Designing a minibinder for thiol reductase thioredoxin

The target was thiol reductase thioredoxin from Flavobacteriales: MCLGKYYITTCEIKTLCEIFGKKYDMEKVMNVTSENFNEVVLNSKVPVMVGFYDKFSAPCKILAPKMEILAEEFNEIITVTKIDVEFNQNIVIDYFVKNTPAILIFKNGVVFERIIGMSSISEYKLMINRALED

The starting minibinder was: PLELDGEPRRYDDSDDAFDALRDMMEAQGEDLDELEEVREAFDENPEDYDQAGTTFFAQRYRVAGDPDWRYVLMGFDRDDNLVFHYPRRARPAQ

Here is the predicted structure of the unmutated complex.
Amino acid sequence: MCLGKYYITTCEIKTLCEIFGKKYDMEKVMNVTSENFNEVVLNSKVPVMVGFYDKFSAPCKILAPKMEILAEEFNEIITVTKIDVEFNQNIVIDYFVKNTPAILIFKNGVVFERIIGMSSISEYKLMINRALED
Amino acid sequence: PLELDGEPRRYDDSDDAFDALRDMMEAQGEDLDELEEVREAFDENPEDYDQAGTTFFAQRYRVAGDPDWRYVLMGFDRDDNLVFHYPRRARPAQ
């Protein structure tokens, strides 16, 4: 009951979308995991927005398009990322993320600001702009 | 490559899509526990999943080299963007 028994690969998702006549676009929001978190997030030369999400959560599905808008608007200015909490519990625990969705901004390898739960895209832009200040 | 079990079938009602997938899985003796957990989470947020124009596909399929059936439920918004899927995505290779 607590352990998942069924999985689908990205290749299968892409192929099924094509068969169903649907879009599967390359996302501008970068996926991060425990394996690349240090390189992508902690060692970044620019601020990094990290969205903690659960794929099956409806609030996280509302957040996803907002993050794509932010990734597009702030392209090459910040890095916008997401991390699946189900598969990366060590990072979730290390940064005390108890509920999803949650947004953390990292600046110079440390948490600069966090928002737990949903917020407006305008609030996320203010958050990003605060992180971009010297 | 994928081999579908028949023609793709589109559903406008999420309950019909979940029921169809459940019936496909039950007919083959598959474990339904995870699907039911996913459905409960889906149903707790109907405003998020029942937006106008959302459609669903429930499908049984096989991949080359694997004789076992696989099962998928996918939801798409009115702009044809994938907004929901079961099963969960596999972990990246270690």

All structures and binding outcomes here were predicted by a model, and experiments might show something different.

1. Replacing binder Phe76 with Glu diminished predicted affinity relative to the parent sequence (the best design so far, here the starting one). On strand 3, the Phe ring had rested against target Cys17, Phe20 and Lys22, whereas the variant could not be placed reliably. A carboxylate was probably costly to bury in this largely nonpolar patch, and Phe76 stayed.

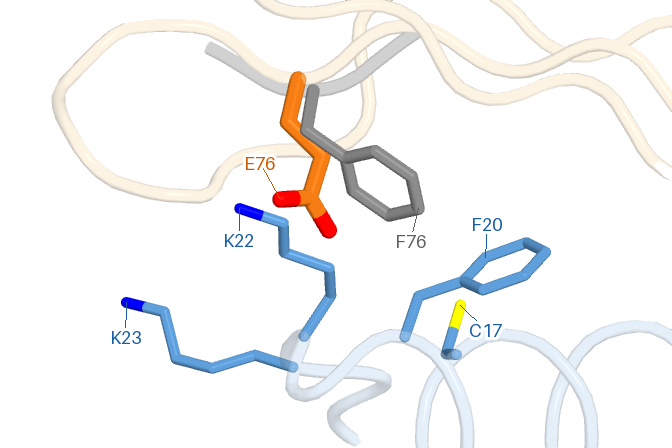
Phe76 to Glu, overlaid on the parent's pose near target Cys17, Phe20 and Lys22, with the old side chain gray, the new one orange and target residues blue. Throughout, dashed lines are the polar contacts of just the one model drawn; the description keeps to bonds found in a majority of the models.

2. Given Pro87 to Asp, the binder was predicted to bind far better. On strand 4, proline had lain against target Tyr6, Tyr7 and Ile8; aspartate formed a salt bridge and a backbone hydrogen bond with target Lys61. The pose shifted: binder Met25, Glu30 and Asp31 lost contacts with target Tyr6, while binder Glu34, Val38 and Asn45 reached target Ala58, Ile62 and Ser120, respectively. Both the charge pair and the new seating may have contributed. This became the parent sequence.

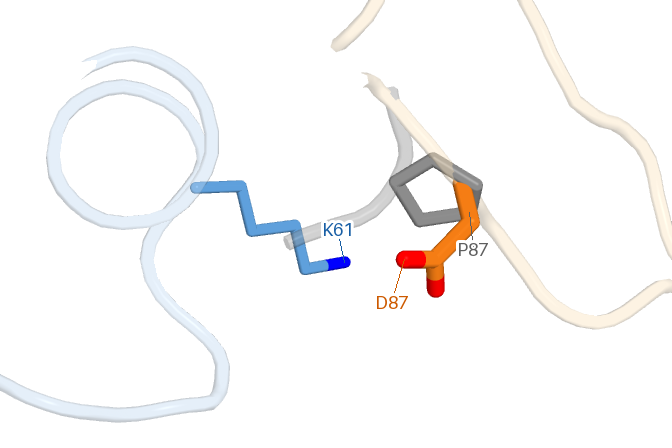
Pro87 to Asp beside target Lys61, with the old binder overlaid on the new pose.

3. Once Val38 to Glu, Tyr49 to Phe and Met74 to Val were made, the modelled grip was far looser, with no dependable pose. Val38 on helix 2 had touched target Ala58 and Ile62, loop residue Tyr49 had hydrogen-bonded to target Lys66, and Met74 on strand 3 had covered target Leu16 and Phe20. The added charge, missing hydroxyl or shorter reach could each have hurt. None was kept.

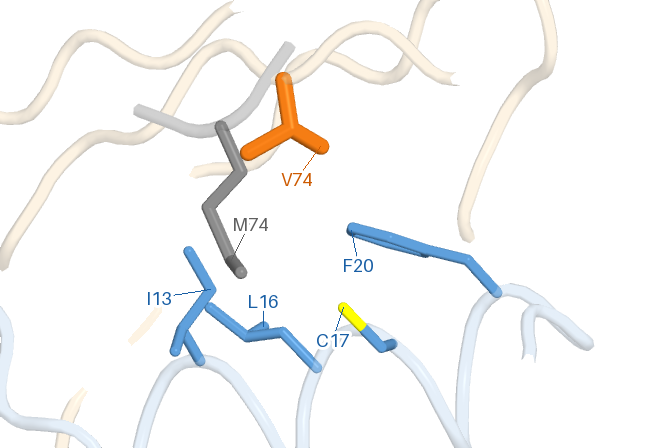
Met74 to Val among target Ile13, Leu16, Cys17 and Phe20.

4. With Asn45 to Asp applied, predicted binding was greatly reduced, so Asn45 stayed. This loop position still touched target Ser120 and gained a salt bridge to target Lys66. However, binder Asp48 lost its packing against that lysine and binder Tyr49 lost its hydrogen bond to it, suggesting that the new charge disturbed a better arrangement.

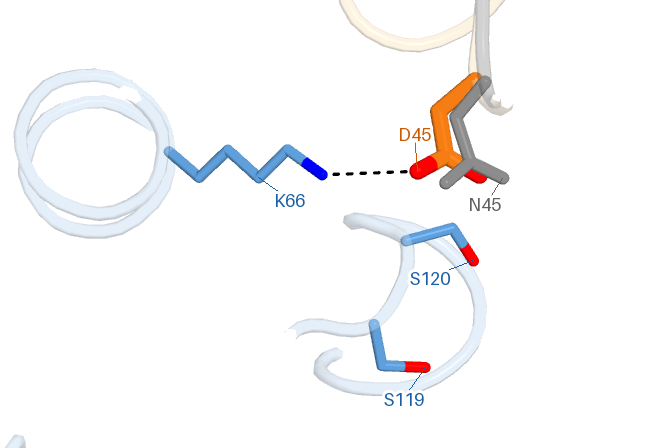
Asn45 to Asp near target Lys66, Ser119 and Ser120.

5. Ala90 to Ile was expected to weaken the complex and was set aside. The loop alanine had no stable partner, and isoleucine only grazed target Lys5, Tyr6 and Phe56. The contacts did not explain the decline.

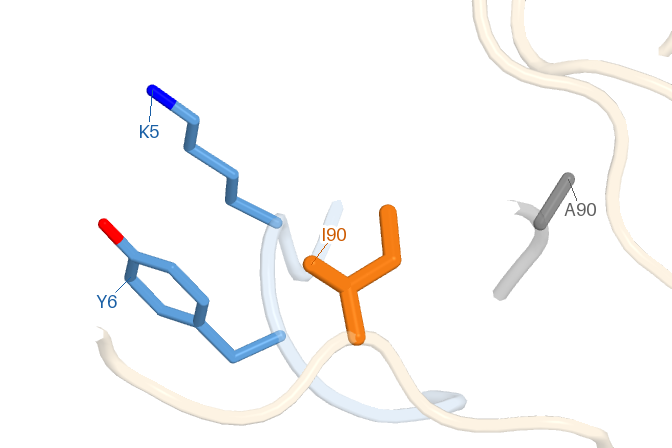
Ala90 to Ile near target Lys5 and Tyr6, with the old binder overlaid on the new pose.

6. For Asp48 to Met, computed affinity fell far below that of the parent sequence. From its loop, Asp48 had made a salt bridge with target Lys66 and a hydrogen bond to the backbone of target Ile121. Methionine lacks the carboxylate behind these interactions, which probably explained why no convincing pose emerged. Asp48 was retained.

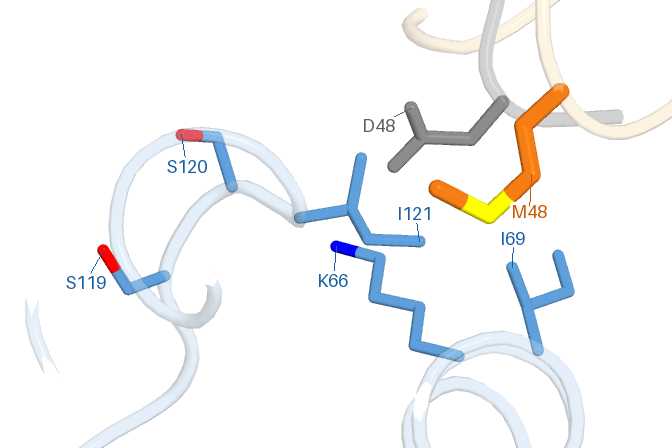
Asp48 to Met near target Lys66, Ser120 and Ile121.

7. When given Leu4 to Ala, Phe76 to Tyr and Asp87 to Glu, the binder was predicted to bind far worse, and its placement became uncertain. The replacements trimmed a strand 1 side chain that had touched target Ile19, added a hydroxyl near target Cys17 and Phe20, and lengthened the acid paired with target Lys61. Their effects could not be separated, and all were discarded.

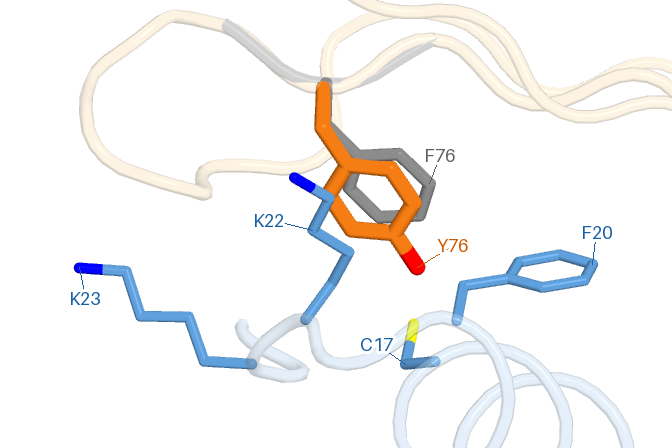
Phe76 to Tyr, overlaid on the parent's pose near target Cys17, Phe20 and Lys22.

8. Once Val38 to Met, Tyr61 to Thr and Asp87 to Trp were introduced, the binder was modelled to hold on far more loosely. No reliable pose was found, and the parent sequence stood. Tryptophan could not supply the salt bridge to target Lys61, and threonine on strand 2 was probably too short to reach target Glu12 and Leu16 as tyrosine had. Methionine might also have crowded target Ile62.

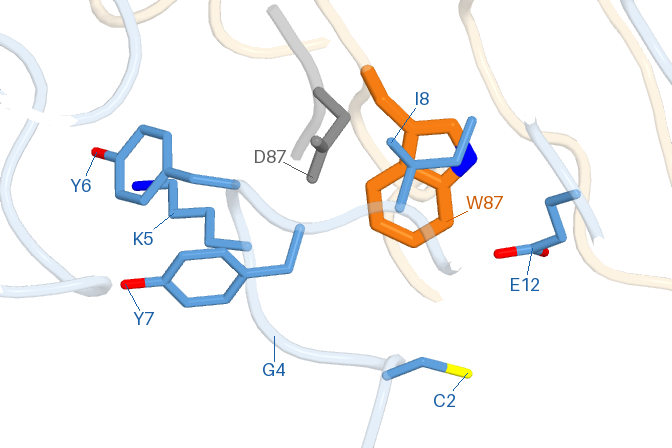
Asp87 to Trp near target Tyr6, Tyr7, Ile8 and Glu12.

9. With Asp80 to Ser applied, predicted binding was enhanced. This loop position gave up a salt bridge with target Lys22 and settled against target Lys23. An exposed salt bridge often contributes little because water competes for both charges, so a small neutral residue may simply have fitted better. Ser80 entered the parent sequence.

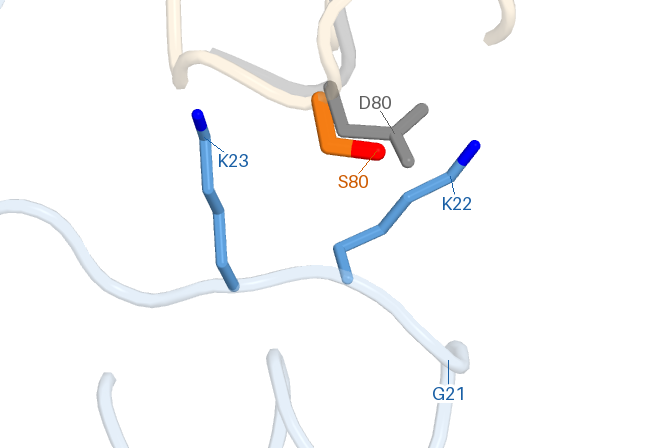
Asp80 to Ser beside target Gly21, Lys22 and Lys23.

10. Together, Ala41 to Val, Arg70 to Gln and Ala90 to Ile were expected to strengthen the complex, and all were carried forward. On helix 2, valine packed against target Ile62 and Met118, nonpolar residues that alanine had scarcely reached. On strand 3, glutamine gave up arginine's salt bridge to target Glu12, while binder Arg89 gained contacts with target Tyr7 and Ile8. Ile90 only brushed the target and had been unfavorable alone in step 5. Better helix packing was a plausible cause, but no replacement could be credited individually.

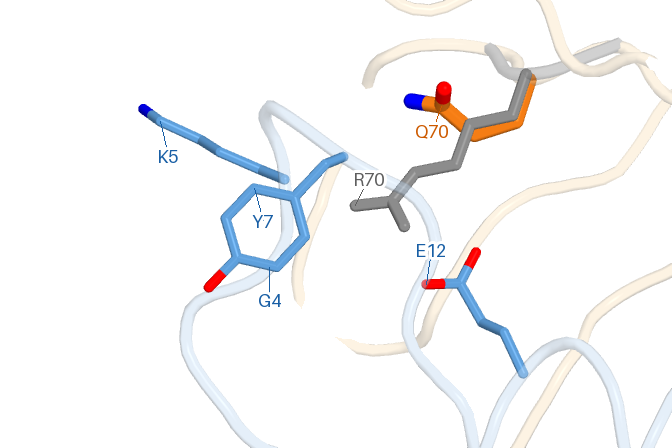
Arg70 to Gln near target Gly4, Lys5, Tyr7 and Glu12.

11. For Val38 to Arg, Tyr61 to Glu and Arg89 to Tyr, predicted affinity dropped sharply, and no trustworthy pose remained. In the parent's geometry, arginine would have met nonpolar target Ile62, and glutamate would have faced the like charge of target Glu12. Tyrosine also could not reproduce the salt bridge from loop residue Arg89 to that same glutamate. Any of these might have mattered, and the set was dropped.

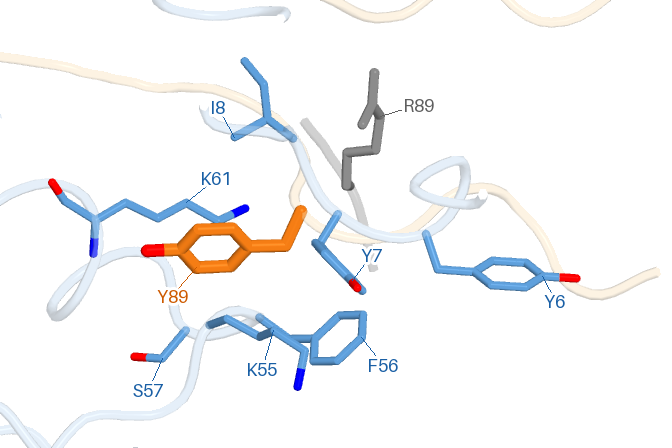
Arg89 to Tyr, overlaid on the parent's pose near target Tyr6, Tyr7, Ile8 and Lys61.

12. Given Ser80 to Asp, Asn81 to Asp and Arg91 to Thr, the binder was computed to bind far worse, so these loop replacements were rejected. Asp80 returned to target Lys22, undoing step 9. Position 81 traded a hydrogen bond with target Lys23 for likely repulsion from target Asp25. Thr91 lost arginine's salt bridges to target Asp54 and Glu86 and its contact with target Phe56. The penalties may have accumulated.

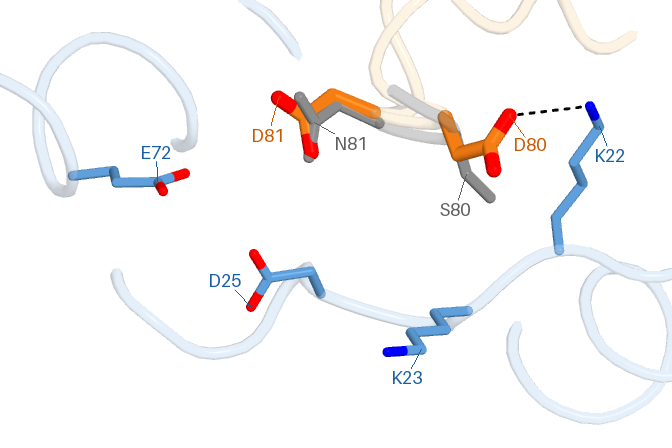
Ser80 to Asp and Asn81 to Asp near target Lys22, Lys23 and Asp25.

13. Once Arg89 to Lys was made, the predicted grip was about as tight as that of the parent sequence, which was kept. Lysine preserved the salt bridge to target Glu12 and the packing along target Tyr6, Tyr7 and Ile8, but lost arginine's backbone hydrogen bonds. Positive charge and a long side chain appeared sufficient.

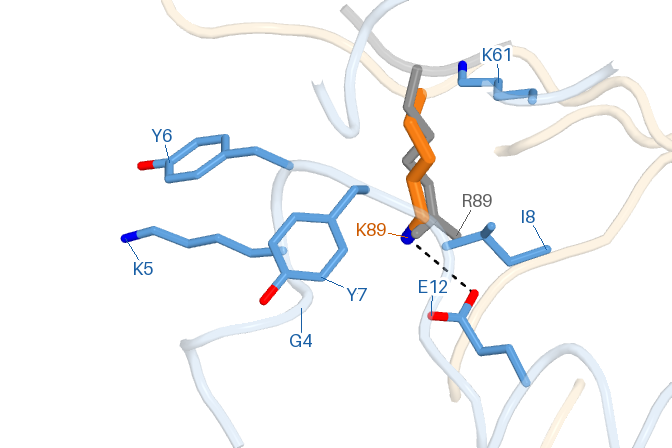
Arg89 to Lys among target Tyr6, Tyr7, Ile8 and Glu12.

14. With Leu4 to Lys applied, modelled binding was roughly maintained, and Leu4 stayed. Lysine still lay against target Ile19, presumably using its hydrocarbon stem in place of leucine. Hydrogen bonds from binder Thr55, Ser80 and Asn81 to target Lys22 and Lys23 disappeared without an evident net cost.

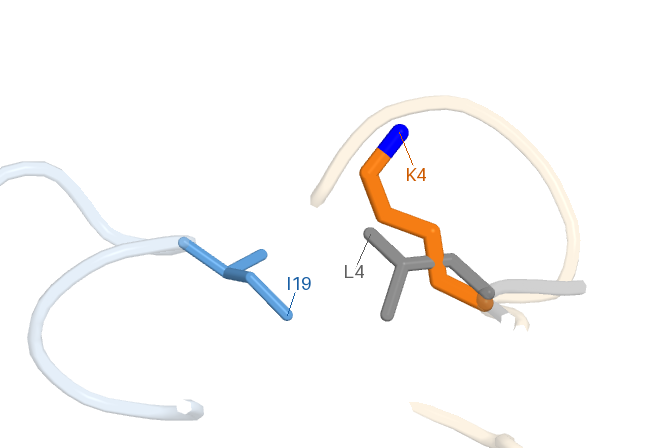
Leu4 to Lys beside target Ile19.

15. Val83 to Tyr was expected to weaken the complex greatly and was not adopted. Both side chains on strand 4 only skimmed target Pro65 and Ile69, so local contacts offered no explanation. The larger ring may have acted indirectly: losses elsewhere included the hydrogen bond from binder Tyr49 to target Lys66, as in step 4.

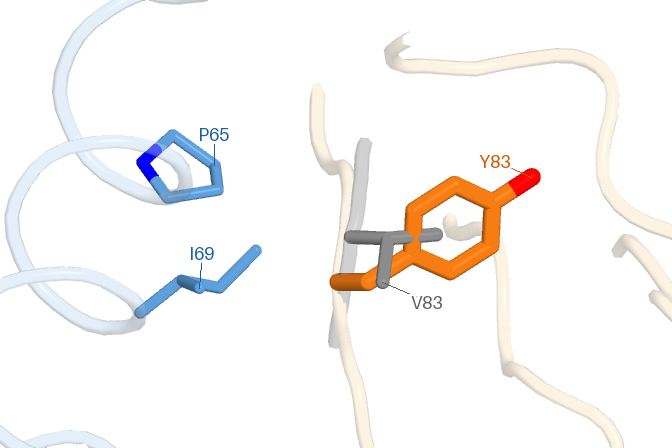
Val83 to Tyr near target Pro65 and Ile69.

16. For Tyr86 to Leu, computed affinity was much diminished, and Tyr86 was retained. The strand 4 tyrosine had rested on target Ala58, whereas leucine found no lasting contact. Binder Val41 also parted from target Met118, among other losses, so the ring may have helped seat the neighboring interface.

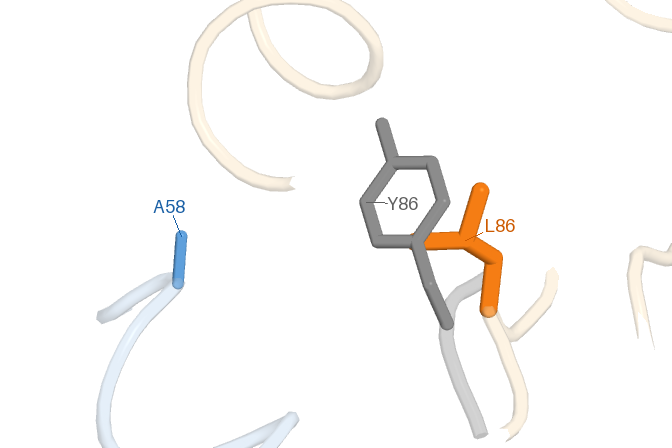
Tyr86 to Leu beside target Ala58.

17. When given Tyr61 to Ala, Asp79 to Leu and Arg91 to Glu, the binder was predicted to bind far worse. Ala61 lost the hydrogen bond to target Glu12 and hardly reached target Leu16. Glu91 lost contact altogether, plausibly repelled by target Asp54 and Glu86, while loop position 79 remained marginal to target Lys23. Positions 61 and 91 were the likelier causes, though neither was isolated. The parent sequence was unchanged.

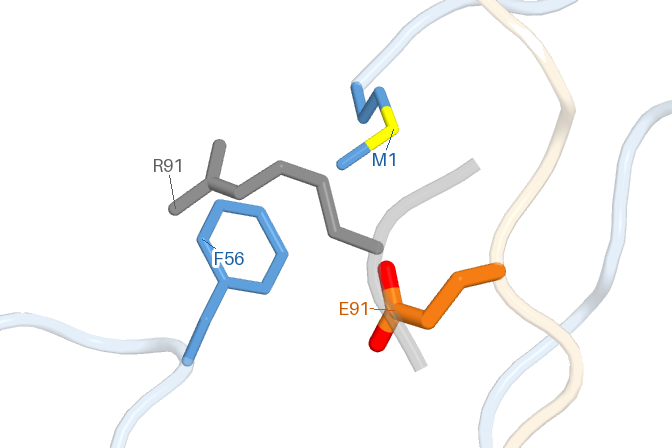
Arg91 to Glu near target Met1 and Phe56, with the old binder overlaid on the new pose.

The best design came from step 10 and was predicted to bind far better than the start, with a confidently modelled interface. It carried Ala41 to Val, Arg70 to Gln, Asp80 to Ser, Pro87 to Asp and Ala90 to Ile.

Its sequence was: PLELDGEPRRYDDSDDAFDALRDMMEAQGEDLDELEEVREVFDENPEDYDQAGTTFFAQRYRVAGDPDWQYVLMGFDRDSNLVFHYDRRIRPAQ

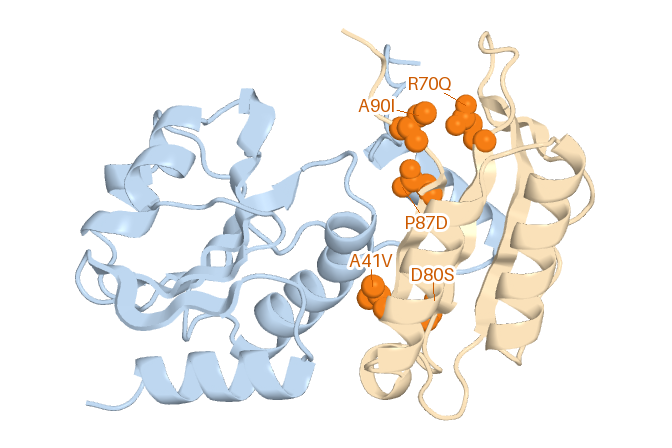
The final complex, with the target pale blue, the binder pale orange and side chains that differ from the start as orange spheres.

Overall, the predictions favored large nonpolar or aromatic side chains at binder positions 61, 74 and 76, covering target Leu16, Cys17 and Phe20. A second patch, at target Ala58, Ile62 and Met118, suited the binder's compact Val38 and Val41 and aromatic Tyr86. Of these positions, only 76 and 86 were tested alone.

Around these patches, the predictions favored precisely placed polar groups on the binder: Asp87 for target Lys61, Asp48 and Tyr49 for target Lys66, Arg or Lys at 89 for target Glu12, and probably Arg91 for target Asp54 and Glu86. Binder position 4 accepted either Leu or Lys. The predictions disfavored charge at binder position 76, a bulky ring at 83, and Asp in place of neutral Asn45 or Ser80, even though each of those aspartates formed a salt bridge.